Side-chain changes in a minibinder against a SUKH-3 immunity protein

The target is a SUKH-3 immunity protein of a toxin-antitoxin system from Micromonosporaceae.

Target sequence: MKPTRQPTTSSDIDPVITPAALLRAAAVYLQHHGWTQHQFYDLIADTTGPFPPACASGAIMTAATGRCLASGICTLDGDEDPDTITAIRALRVFAAWLDLEYTPVGYYETSAIDVIGDWNDYAGRTFDEVIETLTDAADDWDRTHLTGGAR

Starting binder sequence: MKKKRIDVLMFFYDDGSVEAFILQTNLSEKELEAIEEAIEEVAEEIKEAIKKKEKLPKLKKVETEDYIFYVLIRGLAVDEEGALVLAQFILEEQ

Modelled complex:
Amino acid sequence: MKPTRQPTTSSDIDPVITPAALLRAAAVYLQHHGWTQHQFYDLIADTTGPFPPACASGAIMTAATGRCLASGICTLDGDEDPDTITAIRALRVFAAWLDLEYTPVGYYETSAIDVIGDWNDYAGRTFDEVIETLTDAADDWDRTHLTGGAR
Amino acid sequence: MKKKRIDVLMFFYDDGSVEAFILQTNLSEKELEAIEEAIEEVAEEIKEAIKKKEKLPKLKKVETEDYIFYVLIRGLAVDEEGALVLAQFILEEQ
């Protein structure tokens, strides 16, 4: 494979993957690999491959990092890798979409995961509702952040 | 300035197969016809990096017959059984 040429030095290229992109990726993940409640991933399900059924938070985290978080909530304190930081942004955006009283905390993102988890695990929650809500949140983020030519 | 781009989610399986899904795009139909070549090129490079346990740069340039795309690659921290990659292809402005 010949070396890939570096991008031009133009600052017009914006390398940031947006929360909206990750929320859409999470919806696609759930559509193709399955949705679960009461756990981040269903590791007992018939699929033994790299992409188990996930809850909404699990799908977002996997879309951002390319891996399934084992069983815990990571503590984030500002020196984490870019993929983890990107996951937290998307988790916060989705939590705020779900709950108007949600307030992110600076050192931890367990509050966003808790908000999403309570919503995801509601006994009346349906798969279609999860997909639609992820997509709606992504669409709203794009309307408020990409419309009008500003970043 | 709204950049022209396509966001693609790629699932890499341990049998060597790849599934790719368009998440969002504002590319024209002609640009969309060209993007499949770019997606295939990136997918092959990612497969080779996974096989060799090497990292790709998070940015790369992909040239097709008519277009140049810059590609942002995310989510490559993967286990040996497969990978999930979120790739944003950004069309170079002429």
């Amino acid at each position: 494979m010949k070396p890939t040429r570096q991008p031009t030095t133009s600052s017009d290229i914006d390398p940031v993957i947006t929360p909206a992109a990750l929320l859409r990726a999470a919806a696609v993940y759930l559509q193709h690999h399955g949705w679960t409640q009461h756990q981040f991933y269903d590791l007992i399900a018939d699929t033994t491959g790299p992409f188990p059924p996930a809850c909404a938070s699990g799908a977002i985290m996997t879309a951002a990092t390319g891996r399934c978080l084992a069983s815990g909530i990571c503590t984030l304190d500002g020196d984490e890798d870019p993929d983890t930081i990107t996951a937290i942004r998307a988790l916060r955006v989705f939590a705020a979409w779900l709950d108007l009283e949600y307030t992110p905390v600076g050192y931890y993102e367990t509050s966003a995961i808790d908000v999403i988890g309570d919503w995801n695990d509601y006994a009346g929650r349906t798969f279609d509702e999860v997909i639609e809500t992820l997509t709606d949140a992504a669409d709203d983020w794009d309307r408020t952040h990409l419309t009008g030519g500003a970043r | 300035m709204k950049k022209k781009r396509i966001d693609v989610l790629m699932f890499f399986y341990d049998d060597g197969s790849v599934e790719a899904f368009i998440l969002q795009t504002n590319l024209s139909e002609k640009e969309l016809e060209a993007i499949e070549e770019a997606i295939e090129e990136v997918a092959e490079e990612i497969k080779e990096a996974i096989k060799k346990k090497e990292k790709l740069p998070k940015l790369k340039k992909v040239e097709t017959e008519d277009y140049i795309f810059y590609v942002l690659i995310r989510g490559l921290a993967v286990d040996e059984e497969g990978a999930l990659v979120l790739a944003q292809f950004i069309l170079e402005e002429q």

All structures and effects described here are computed predictions, not measurements, and real binding may differ.

1. Aspartate in place of the binder's Leu9, with tyrosine in place of Phe11, is expected to weaken binding. Both sit on the first strand, where Leu9 lies against target Ala25 and Val28, and Phe11 against target Tyr29, His33 and Phe51. The variant cannot be placed reliably. Burying a carboxylate beside nonpolar residues is probably costly, though either change could be responsible.

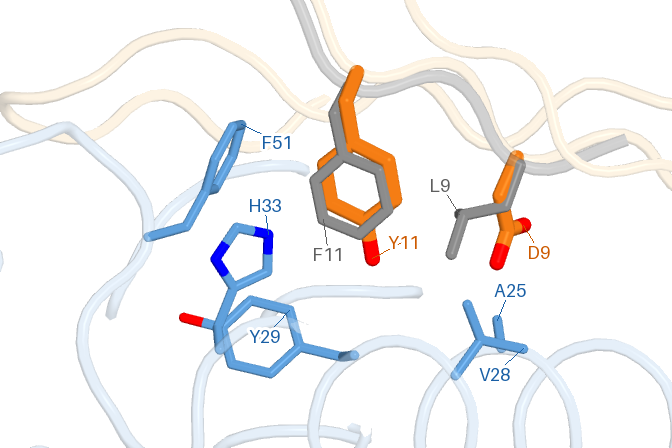
Aspartate in place of Leu9 and tyrosine in place of Phe11, overlaid on the earlier pose, with old side chains gray, new ones orange and target Ala25, Val28, Tyr29, His33 and Phe51 blue. Only one of the repeated predictions is pictured each time, with dashes for its possible hydrogen bonds; the text follows the consensus of the predictions, so the two can differ.

2. Asparagine in place of Leu9, with proline in place of Glu92, ranks below the starting design in predicted binding. No dependable pose emerges. Glu92 has no regular target partner to lose, but proline may disrupt the fifth strand, and asparagine may be too polar for leucine's site.

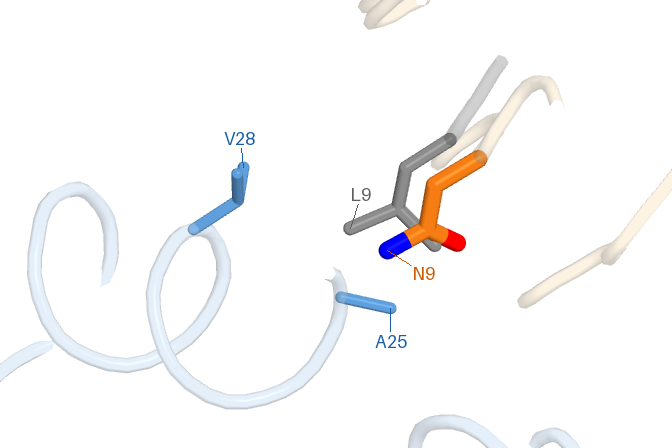
Asparagine in place of Leu9, with target Ala25 and Val28.

3. Glutamine in place of Lys3, with valine in place of Phe11, seems to hurt predicted binding. The original lysine reaches from a loop to target Ile13, while the variant's placement is uncertain. Valine may be too short for the target's aromatic cluster, but its effect is not isolated.

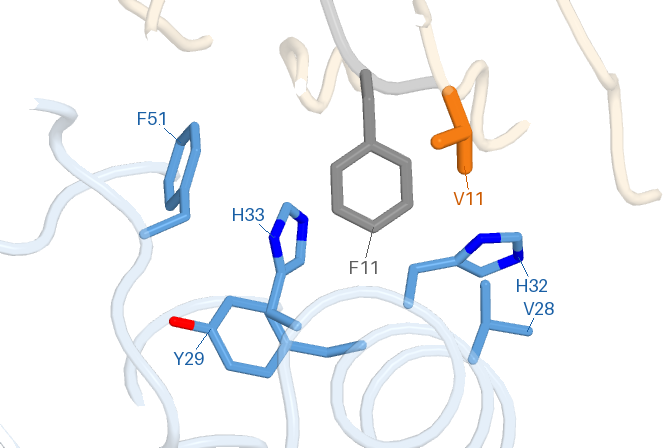
Valine in place of Phe11, with target Val28, Tyr29, His32, His33 and Phe51.

4. Leucine in place of Phe11 makes modelled binding weaker. This change alone leaves the binder without a reliable pose. Since leucine is also hydrophobic, target Tyr29, His33 and Phe51 appear to prefer the broad, flat face of a phenyl ring.

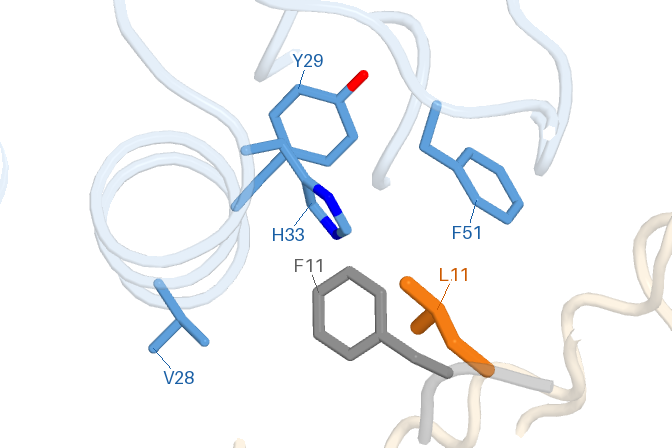
Leucine in place of Phe11, with target Val28, Tyr29, His33 and Phe51.

5. It would seem that isoleucine in place of Phe11, with aspartate in place of Glu92, leaves predicted affinity lower. The pose is again unresolved. Aspartate may contribute, but the result fits the other aliphatic replacements of Phe11. The starting sequence remains the best design so far.

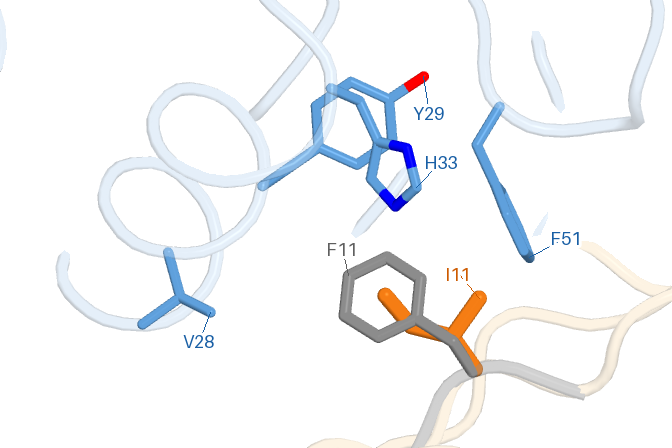
Isoleucine in place of Phe11, overlaid on the earlier pose, with target Val28, Tyr29, His33 and Phe51.

6. Threonine in place of Glu63, with tyrosine in place of Leu72, is expected to improve binding. Position 63, on the third strand, has no lasting target contact either way. On the fourth strand, tyrosine keeps leucine's contact with target Pro15, and aromatic rings often stack well on proline. The binder shifts: its Ala77 meets target Arg67 and its Gln88 meets Pro15, while its Leu23 leaves target Arg24 and Val28 and its Gln24 loses a hydrogen bond to Arg24. Neither change can be credited alone, and both are carried forward.

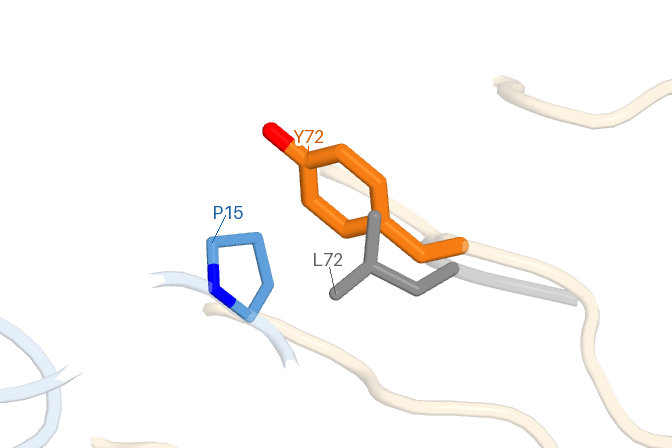
Tyrosine in place of Leu72 beside target Pro15, with the old binder overlaid on the new pose.

7. Valine in place of Ile90 is predicted to fall below the best design so far. Neither side chain consistently touches the target from this fifth-strand position. Binder Leu84 loses target Tyr29, while binder Gln24 gains a hydrogen bond to target Asp142, so any effect appears indirect.

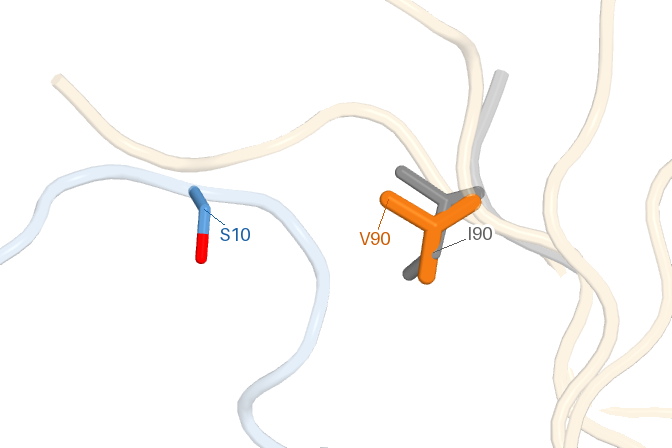
Valine in place of Ile90, with target Ser10.

8. Phenylalanine in place of Tyr72, with aspartate in place of Gln88, seems to hurt computed binding. Both positions still touch target Pro15, but the hydrogen bond from Gln88, on the fifth strand, to the backbone of target Val16 disappears. Binder Leu84 trades target Tyr29 for Thr62, and binder Ile90 gains Pro15. The lost bond, added charge or missing hydroxyl could each matter.

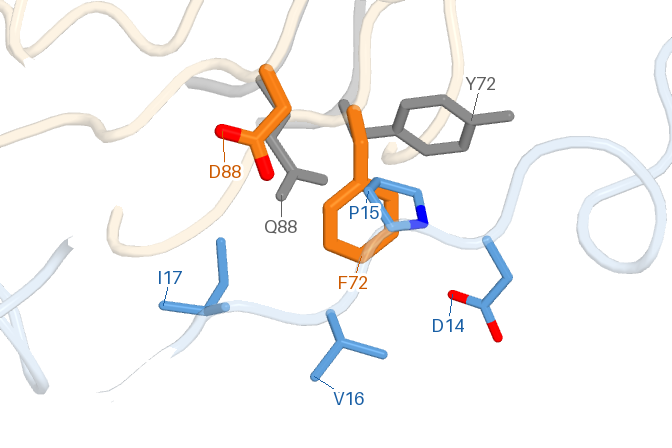
Phenylalanine in place of Tyr72 and aspartate in place of Gln88, with target Asp14, Pro15, Val16 and Ile17.

9. Leucine in place of Phe21, with arginine in place of Gly82, makes predicted binding much weaker. Phe21, on the second strand, covers target Val28 and His32, and loop residue Gly82 grazes target Pro50. The variant has no trustworthy pose, perhaps because the ring is lost or because arginine crowds the loop.

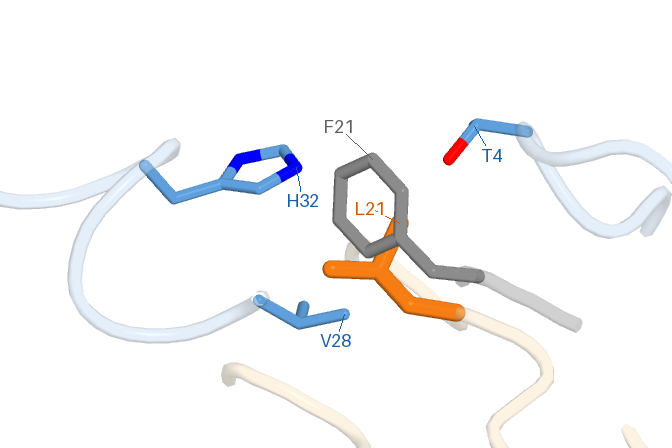
Leucine in place of Phe21, with target Thr4, Val28 and His32.

10. Lysine in place of Leu76 appears to raise predicted affinity. In this loop, leucine brushes target Thr65 and Asp83, whereas lysine brushes Asp81 and Asp83. A positive charge plausibly suits these acidic neighbours even without a salt bridge. The pose shifts, separating binder Ala77 from target Arg67. Lys76 is kept.

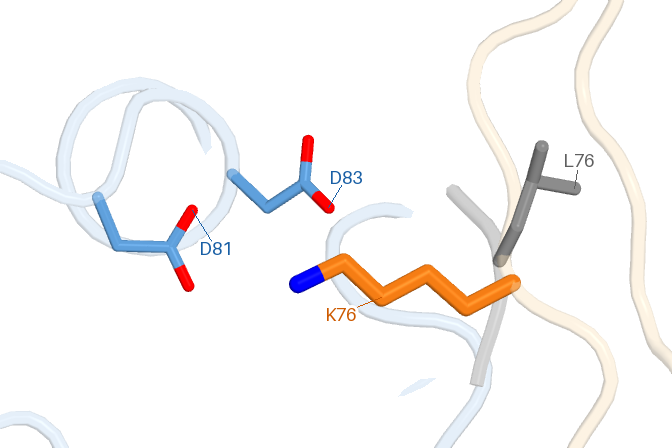
Lysine in place of Leu76, with target Asp81 and Asp83.

11. Alanine in place of Phe11, with tyrosine in place of Leu84, is expected to weaken binding greatly. Leu84, on the fifth strand, touches target Ala63 and Gly66 and shares target Tyr29 and Phe51 with Phe11. The variant cannot be positioned with confidence, possibly because both partners of those rings change at once.

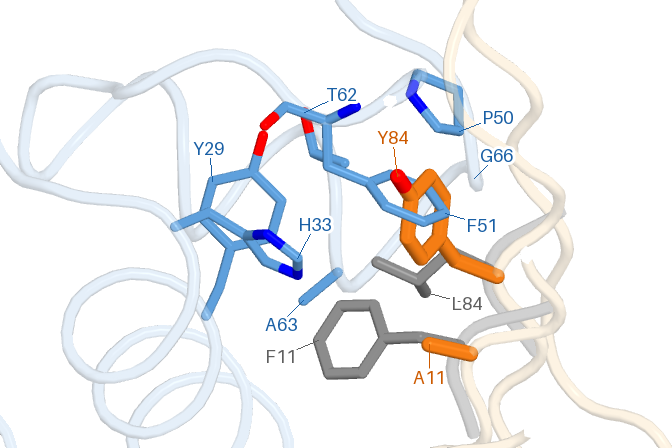
Alanine in place of Phe11 and tyrosine in place of Leu84, overlaid on the earlier pose, with target residues including Tyr29, His33, Phe51 and Ala63.

12. Asparagine in place of Arg5, with tryptophan in place of Phe21, puts predicted binding far below that of the best design so far. Asparagine loses the hydrogen bond that Arg5 makes from the first strand to the backbone of target Val16. Tryptophan still meets target Val28 and His32, but the binder moves. The missing bond, the bulkier ring or both may be responsible.

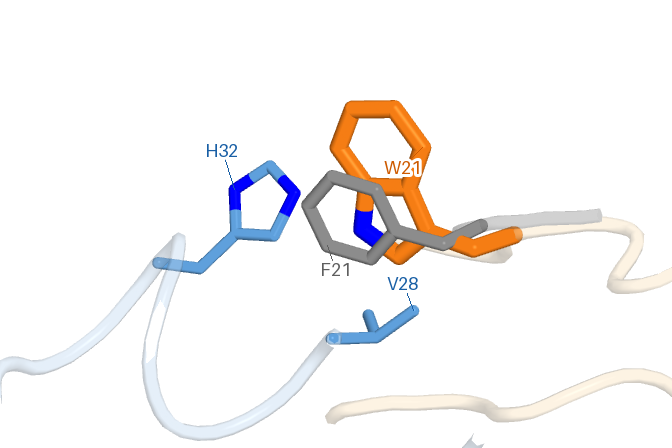
Tryptophan in place of Phe21, with target Val28 and His32.

13. Valine in place of Leu59, with threonine in place of Gln88, seems to help modelled binding. Position 59, on the third strand, gives up a glancing contact with target Ile13. Gln88 by now rests on target Ile17, and threonine rests on Pro15 instead. Both new residues are beta-branched and may steady their strands, although the contacts do not clearly explain the gain. Both are carried forward.

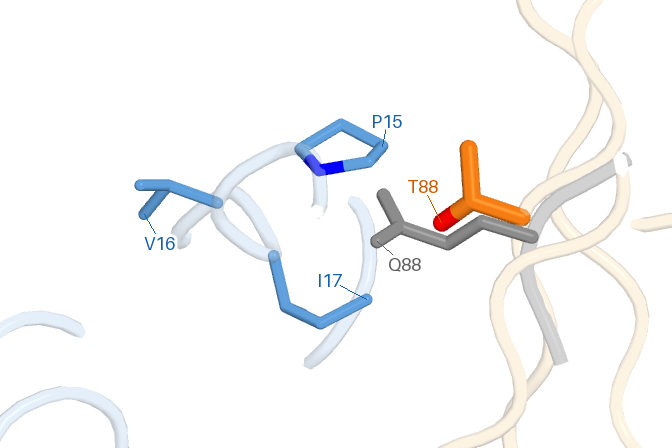
Threonine in place of Gln88, with target Pro15, Val16 and Ile17.

14. Lysine in place of Glu33, with threonine in place of Tyr70, makes little difference to predicted binding. Neither position, in the first helix and fourth strand respectively, holds a steady target contact before or after, which probably explains the tolerance. The changes are not kept.

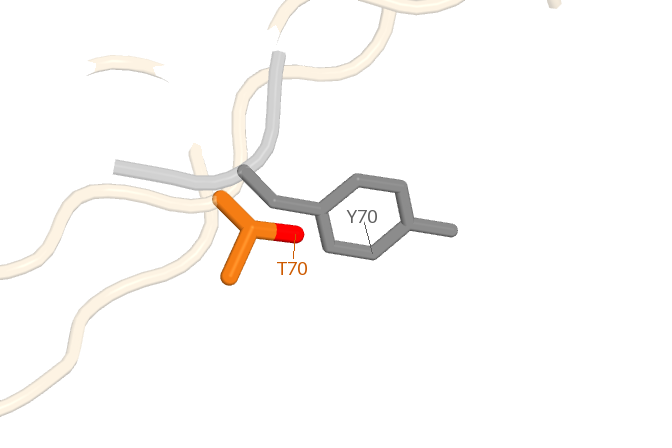
Threonine in place of Tyr70, with no target residue near enough to draw.

15. It would seem that tyrosine in place of Leu84, alone this time, leaves computed affinity lower. Tyrosine keeps target Phe51 and adds Thr62, Ala63 and Gly66, but loses Tyr29. Binder Glu19 also gains packing and a hydrogen bond with target His32. The smaller leucine may simply fit better beside Tyr29, despite tyrosine's wider reach.

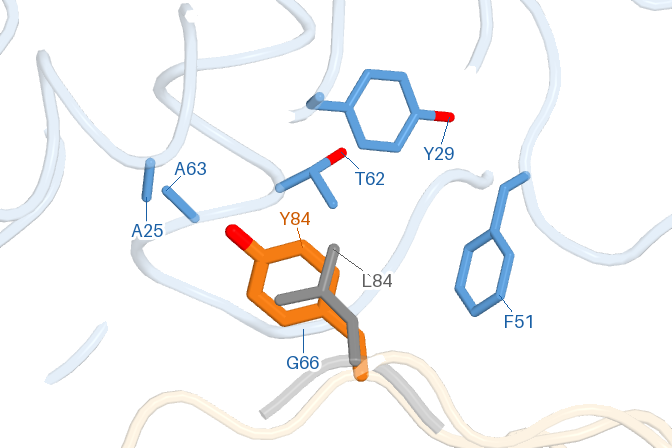
Tyrosine in place of Leu84, with target Ala25, Tyr29, Phe51, Thr62, Ala63 and Gly66.

16. Asparagine in place of Asp7, with aspartate in place of Glu45, is expected to weaken binding. Asp7, on the first strand, sits against target Ala21, whereas asparagine only skims Ala21 and Ile17. Position 45 has no regular target partner, but aspartate generally suits a helix less well than glutamate. Either effect could explain the loss.

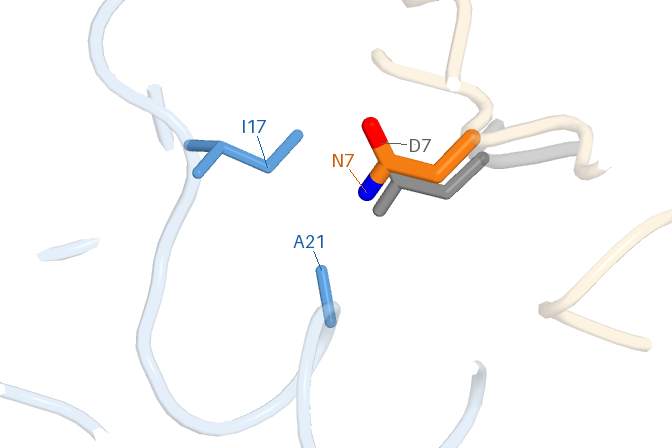
Asparagine in place of Asp7, with target Ile17 and Ala21.

The best design overall comes from trial 13 and carries Val59, Thr63, Tyr72, Lys76 and Thr88. Its predicted binding is far better than that of the starting design, and its interface is modelled with confidence.

Final binder sequence: MKKKRIDVLMFFYDDGSVEAFILQTNLSEKELEAIEEAIEEVAEEIKEAIKKKEKLPKVKKVTTEDYIFYVYIRGKAVDEEGALVLATFILEEQ

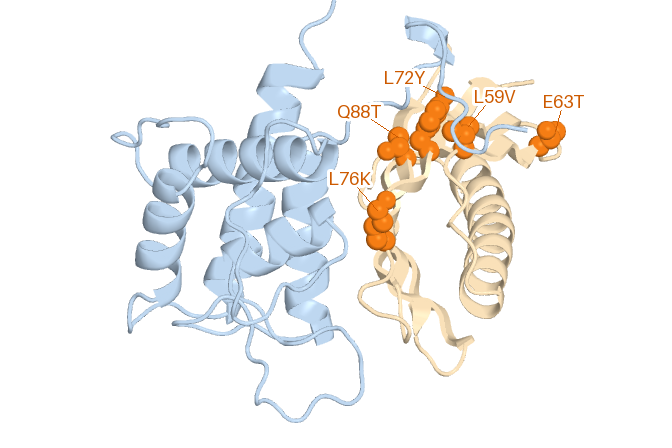
The final complex, with the target pale blue, the binder pale orange and side chains that differ from the start as orange spheres.

The predictions favor a binder whose strands present a hydrophobic face to the target's helical surface. Phe11 meets target Tyr29, His33 and Phe51, and Leu84 adjoins Tyr29 and Phe51, with both choices supported by single changes. Leu9 covers target Ala25 and Val28, and Phe21 covers Val28 and His32, though their evidence comes from paired changes. Binder Tyr13, Leu23 and Val78 extend this face but are untested.

Along the target loop from Asp14 to Ile17, the favored design sets Tyr72 and Thr88 against Pro15, Leu86 against Ile17 and Arg5 at the Val16 backbone. Positive side chains appear to suit the acidic residues nearby: binder Arg74 forms salt bridges with target Asp14 and Asp83, and lysine is preferred to leucine at position 76.

The predictions discourage aliphatic replacements of Phe11, tyrosine at position 84 and valine at position 90. Less certainly, they argue against polar residues at position 9, resizing Phe21, removing Arg5 or Asp7, and placing a negative charge at position 88.